Mutating a nanobody against an archaeal PIN domain protein

The nanobody covered a largely helical surface of a PIN domain-containing protein from a Micrarchaeota archaeon, where hydrophobic side chains lay among charged residues and neighboring histidines. All structures and outcomes here were computed by modeling the complex, not measured.

Target: MRKVLLDTNFLLVPYQFKVDIFTQVEELLEQAHAFIVPSGVIRELENLAKGKGKEGAAARFGIKLIRHHNPEKVESSGNVDDWILSYAKETGAIVATNDRKLRVKLKKNNVKVISLLSRSRVGVV

Starting binder: QVQLQESGGGLVQAGGSLRLSCAASGSSIRDLLVGWYRQAPGKQREFVAISIEGDTIYAGSVKGRFTISRDNAKNTVYLQMNSLEPEDTAVYYCNVRVGSKSYWGQGTQVTVSA

Structure prediction before any mutation:
């Protein structure tokens, strides 16, 4: 079963861009997969959710989506981006992220990346 | 085992309205993530509306014209579609998520004539 690891900025997309990332990723992938959310990503979302602006609202919506999709939660430590790179290299997990710096590192290490391609679509980059 | 049954589709002239219903069985939809999707011929299925814990989001193409709602007592999700355009022609599917599983109805055809 292929694993798809969700980064913080990717989980803000549904509110920010009115895109159902879970359904789109499910349709993009032809084989069985499981979503994974690292504990560091959850903590980042929880911190953002305390804010009063649009980013805070996006984070609160993302937390609701996580609750209802019930992805596998994996304990992470240290810098979230560094941990994600290490985890993906070791497991072959696909990483869903919009972070340009992380995406470059992932691609250099032959990790498959899913990102927002347009205002309404996600895809493999 | 959740089962979903859409109804309320049909043929309507541009500018008209329809209300779609999605009757759920096998699980209460109270507190569940529910949504509507559509697929036009030759196109990918696209998001229309999601309702989750009192929040809603709509695709930009339907915002202001469509409204998702639910009736927990009837265990039913609705999509009110106003000011219909020919571009809204599609098979409409309701979707309910229970844990890690997504459940889909069979779809109901909506056809909007010029």
């Amino acid at each position: 079963m292929r694993k798809v690891l969700l980064d913080t900025n990717f989980l803000l997309v549904p509110y920010q861009f009115k895109v159902d990332i879970f359904t789109q990723v499910e349709e993009l992938l032809e084989q069985a997969h499981a979503f994974i959310v690292p504990s560091g990503v959850i903590r980042e979302l929880e911190n953002l959710a305390k804010g009063k602006g649009k980013e805070g609202a996006a984070a609160r919506f993302g937390i609701k989506l996580i609750r209802h999709h019930n992805p596998e939660k994996v304990e992470s430590s240290g810098n979230v981006d560094d941990w994600i790179l290490s985890y993906a290299k070791e497991t072959g997990a696909i990483v869903a992220t919009n972070d340009r710096k992380l995406r470059v590192k992932l691609k250099k290490n032959n990790v498959k990346v899913i990102s927002l391609l347009s205002r309404s679509r996600v895809g493999v980059v | 085992q959740v089962q979903l049954q859409e109804s309320g589709g049909g043929l309507v002239q541009a500018g008209g309205s329809l209300r779609l219903s999605c009757a759920a069985s096998g699980s209460s939809i109270r507190d569940l993530l529910v949504g509507w999707y559509r697929q036009a011929p030759g196109k990918q299925r696209e998001f229309v509306a999601i309702s989750i814990e009192g929040d809603t989001i709509y695709a930009g193409s339907v915002k202001g014209r469509f409204t998702i709602s639910r009736d927990n007592a009837k265990n039913t999700v609705y999509l009110q579609m106003n000011s219909l355009e020919p571009e809204d022609t599609a098979v409409y599917y309701c979707n309910v998520r229970v844990g890690s599983k997504s459940y889909w109805g069979q779809g109901t055809q909506v056809t909007v004539s010029a």

Numbering is sequential along each chain, not by an antibody scheme. Each variant was compared with the template, the best design so far, and mutations always refer to the binder.

The first variant was L33R/R97S. In CDR1, L33 had packed against target H68; in CDR3, R97 had formed a salt bridge with target E26 and contacted H68 and H69. The binder's predicted hold on the target was weaker. R33 paired with target D20, but S97 only grazed H69, so the new salt bridge apparently could not replace what was lost.

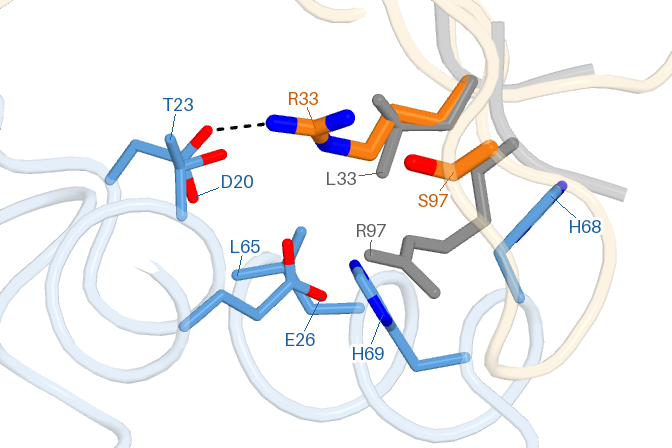
L33R/R97S near target D20, E26, H68 and H69, with old side chains gray, new ones orange and target residues blue. In every panel, a dashed line is a polar contact in that particular model; the text goes by what most predictions agree on, which may be fewer bonds.

D55G/R97N changed the same arginine along with CDR2's D55, which had lain against target F61 and paired with K64. This variant was predicted to engage the target far less strongly than the template. No reliable pose emerged, possibly because both salt bridges were removed together.

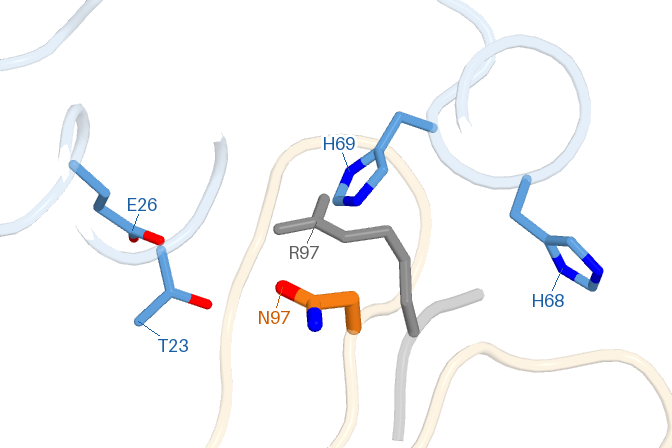
R97N with target T23, E26, H68 and H69.

I52V shortened a CDR2 side chain that had rested on target F61, K64, L65 and H68. The computed verdict was a gain. V52 kept all but L65, and binder I57 reached target P14. The smaller side chain may have let the loop settle more closely. This variant became the template.

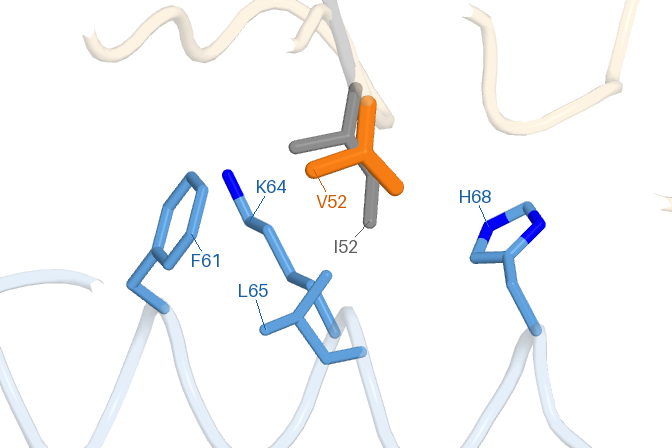
I52V with target F61, K64, L65 and H68.

In L33F/R97N, the leucine had touched target L65 and H68, and the arginine E26 and H69. The mutations were predicted to disfavor binding. F33 kept the leucine's partners and N97 hydrogen-bonded to H69, leaving the lost E26 salt bridge as a likely cause.

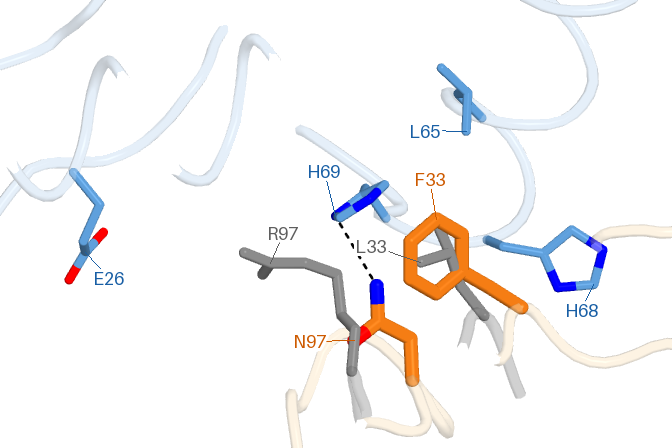
L33F/R97N with target E26, L65, H68 and H69.

G99R/S102G altered CDR3, where G99 had brushed target H68 and H69, and S102 had brushed E26. The modeled complex suggested tighter binding. Neither new residue made a lasting target contact, although binder L33 now reached H69. The contacts did not readily explain the gain, and both mutations were carried forward.

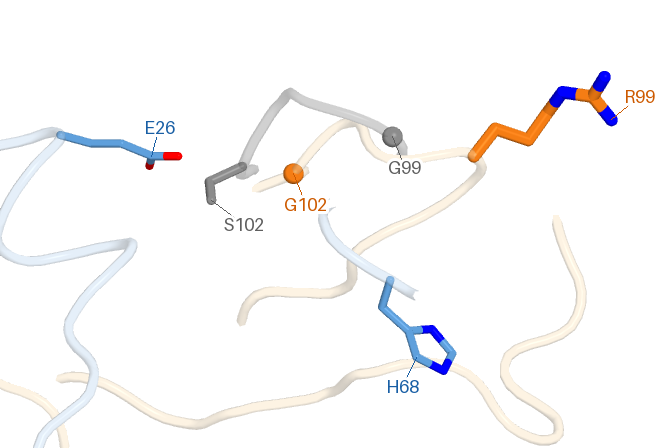
G99R/S102G with target E26 and H68.

Next came L33I/S100N. L33 had packed against target L65, H68 and H69, while CDR3's S100 had skimmed H68, H69 and N70. Predicted binding was diminished. I33 retained the same partners and N100 gained a hydrogen bond to H69, so the contacts left this loss unexplained.

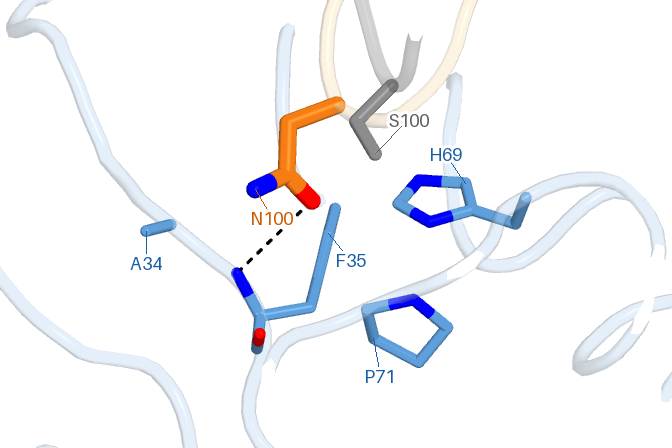
S100N with target H69 and P71, the old binder laid onto the new pose.

E53R/S100R changed that serine together with CDR2's E53, which had paired with target R67 and hydrogen-bonded to H68 and, through its backbone, K64. The binder's predicted hold was much weaker. The complex could not be modeled with confidence. Placing a positive charge beside K64 and R67 was a plausible cause, though R100 may have contributed.

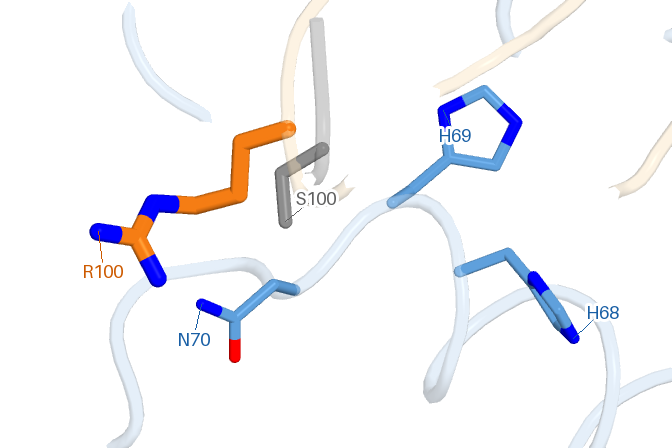
S100R with target H68, H69 and N70, the variant laid onto the earlier design's pose.

L33I/R97G replaced the leucine on target L65, H68 and H69 and the arginine linking E26 to those histidines. The variant was expected to engage the target far less strongly. I33 lost L65, and G97 made no stable contact. The drop exceeded that of L33I/S100N, pointing toward the missing arginine.

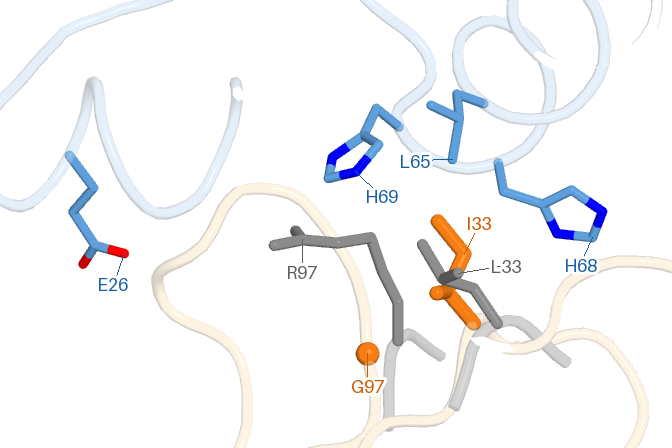
L33I/R97G with target E26, L65, H68 and H69.

L33F/I50V changed the same leucine and CDR2's I50, which had lain against target D20. The computed verdict was a loss. F33 preserved the leucine's contacts, whereas V50 left D20 and only grazed F61. Either reduced packing at 50 or the bulkier ring at 33 could have been responsible.

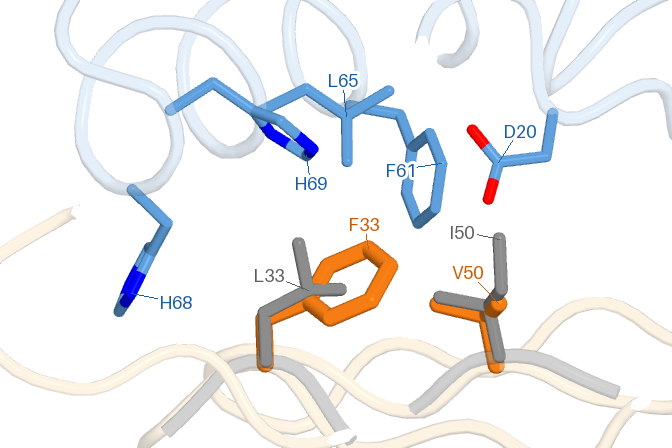
L33F/I50V with target D20, F61, L65, H68 and H69.

L33F/R97G again altered both residues that packed on target H68 and H69. The pair was predicted to disfavor binding strongly. F33 held only L65, and G97 had no steady partner. With L33F common to this variant and the previous one, losing R97 appeared costlier than shortening I50.

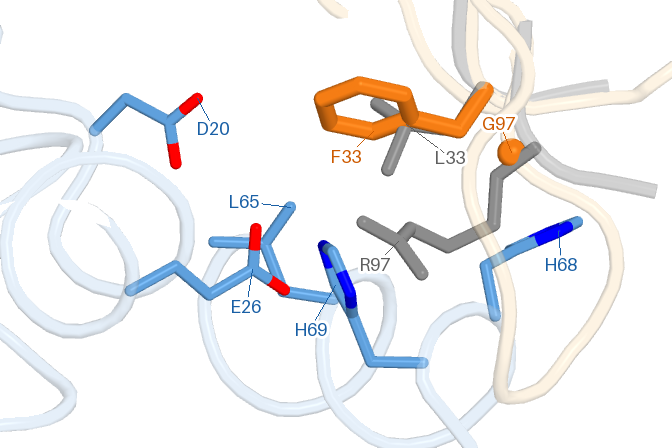
L33F/R97G with target D20, E26, L65, H68 and H69.

In L32I/I57M, CDR1's L32 had scarcely met target H68, while CDR2's I57 had covered P14, K18 and F61. The model suggested essentially unchanged binding. Both replacements kept those contacts, consistent with tolerance for similar hydrophobic side chains. The template was retained.

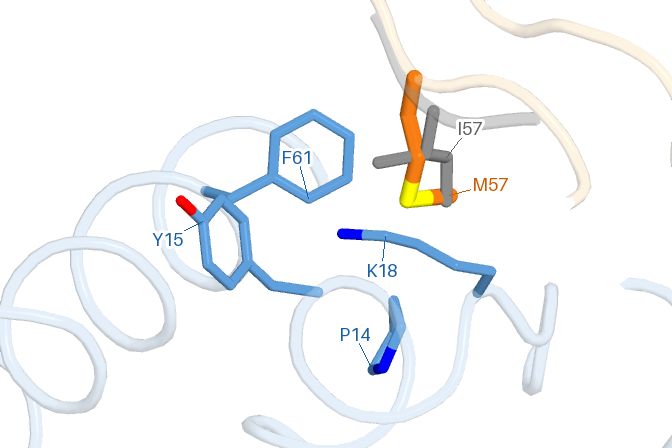
I57M with target P14, Y15, K18 and F61.

I57L/S100G changed the same isoleucine and the serine that skimmed target H68, H69 and N70. Predicted binding was enhanced. L57 added target Y15 to its partners, while G100 remained peripheral. Binder I50 shifted from D20 to F61, and L33 lost H69. Leucine's shape may have suited this largely nonpolar patch, although the glycine could also have helped. Both mutations entered the template.

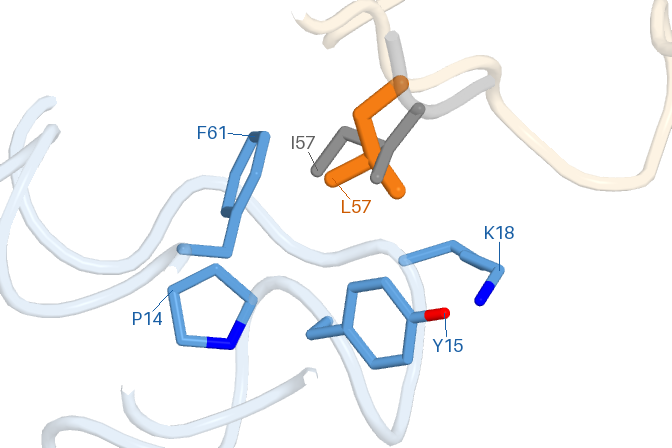
I57L with target P14, Y15, K18 and F61.

L57N/G100Y revisited these positions, with L57 on target P14, Y15, K18 and F61, and G100 just reaching H68, H69 and N70. The modeled hold was much weaker. N57 hydrogen-bonded to K18 and kept F61 but lost P14 and Y15. Y100 packed against H68, H69 and N70, while binder E53 lost its packing on H68. A polar residue probably suited the patch at 57 poorly, and the tyrosine may have disturbed the fit.

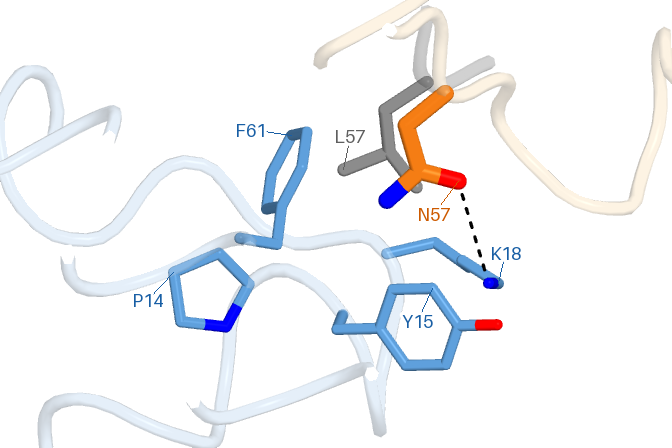
L57N with target P14, Y15, K18 and F61.

V52F/E53L replaced the valine on target F61, K64 and H68 and the glutamate paired with R67. The variant was predicted to engage the target far less strongly. It yielded no dependable pose. A large ring may have crowded a site where valine had outperformed isoleucine, compounding the loss of charge at 53.

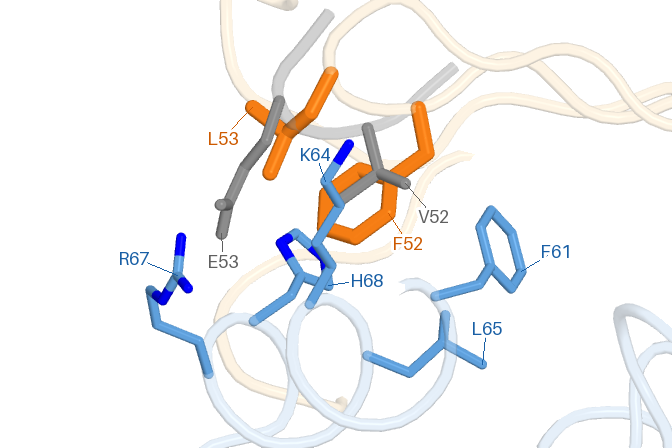
V52F/E53L with target F61, K64, L65, R67 and H68.

E53L/R99K changed that glutamate alongside R99, which had only brushed target N70. The computed verdict was a loss. L53 kept the backbone hydrogen bond to K64 and packed on H68, but lost the R67 salt bridge and the H68 hydrogen bond. Since K99 behaved much like R99, those polar losses were the likelier explanation.

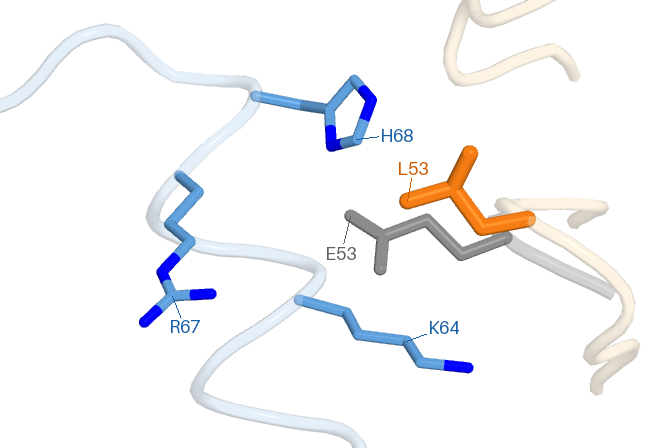
E53L with target K64, R67 and H68.

In L33E/L57I, L33 had rested on target L65 and H68, and L57 on P14, Y15, K18 and F61. The mutations were predicted to disfavor binding. I57 kept all those partners, while E33 lost L65, stayed on H68 and hydrogen-bonded to H69. Elsewhere, framework Q44 and R45 lost contacts with target R121. A charge may have fitted poorly beside L65, though the change at 57 could not be excluded.

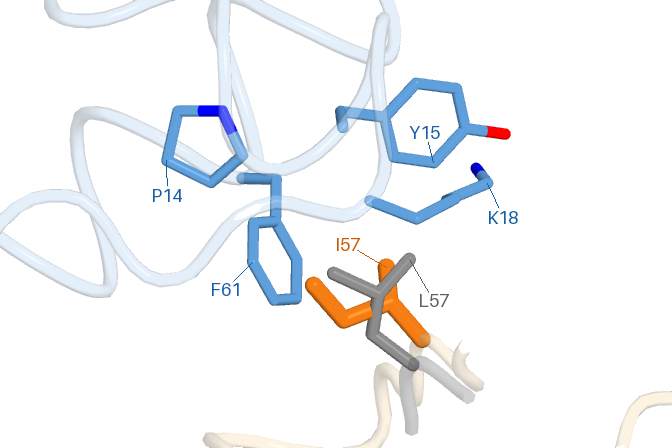
L57I with target P14, Y15, K18 and F61.

The best design carried I52V/I57L/G99R/S100G/S102G. Its interface was modeled with confidence, and its predicted binding was far better than that of the starting nanobody.

Final binder: QVQLQESGGGLVQAGGSLRLSCAASGSSIRDLLVGWYRQAPGKQREFVAISVEGDTLYAGSVKGRFTISRDNAKNTVYLQMNSLEPEDTAVYYCNVRVRGKGYWGQGTQVTVSA

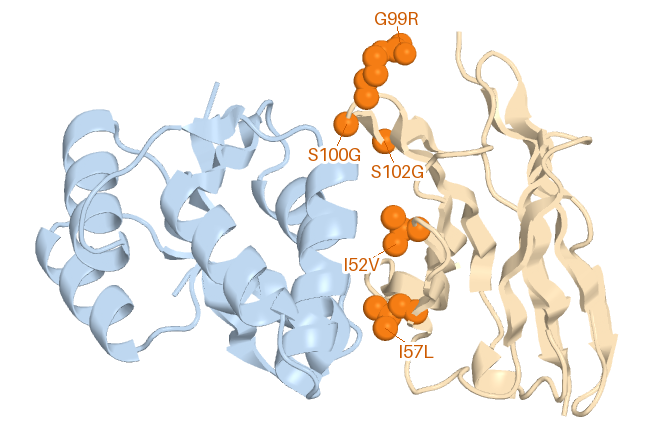
The final complex, with the target pale blue, the binder pale orange and side chains that differ from the start as orange spheres.

The predictions favored a binder with modest hydrophobic side chains surrounded by complementary charges. Valine at 52, preferred to isoleucine in the only single mutation, fitted against target F61, K64 and H68. Leucine at 57 covered P14, Y15, K18 and F61, leucine at 33 met L65 and H68, and I50 added packing on F61. Around them, binder E53 paired with target R67, D55 with K64, and R97 with E26. The unmutated framework also contributed, with Y37, F47 and W104 on the stretch from target K18 to T23, Q44 and R45 on R121, and R45 paired with E27.

Although paired mutations left individual effects uncertain, the predictions favored keeping the charges at 53, 55 and 97 and the leucine at 33, and avoiding an aromatic ring at 52 or a polar residue at 57. At the edge of CDR3, they accepted arginine at 99 and glycine at 100 and 102, whereas every variant that enlarged residue 100 fared worse, even when it added contacts.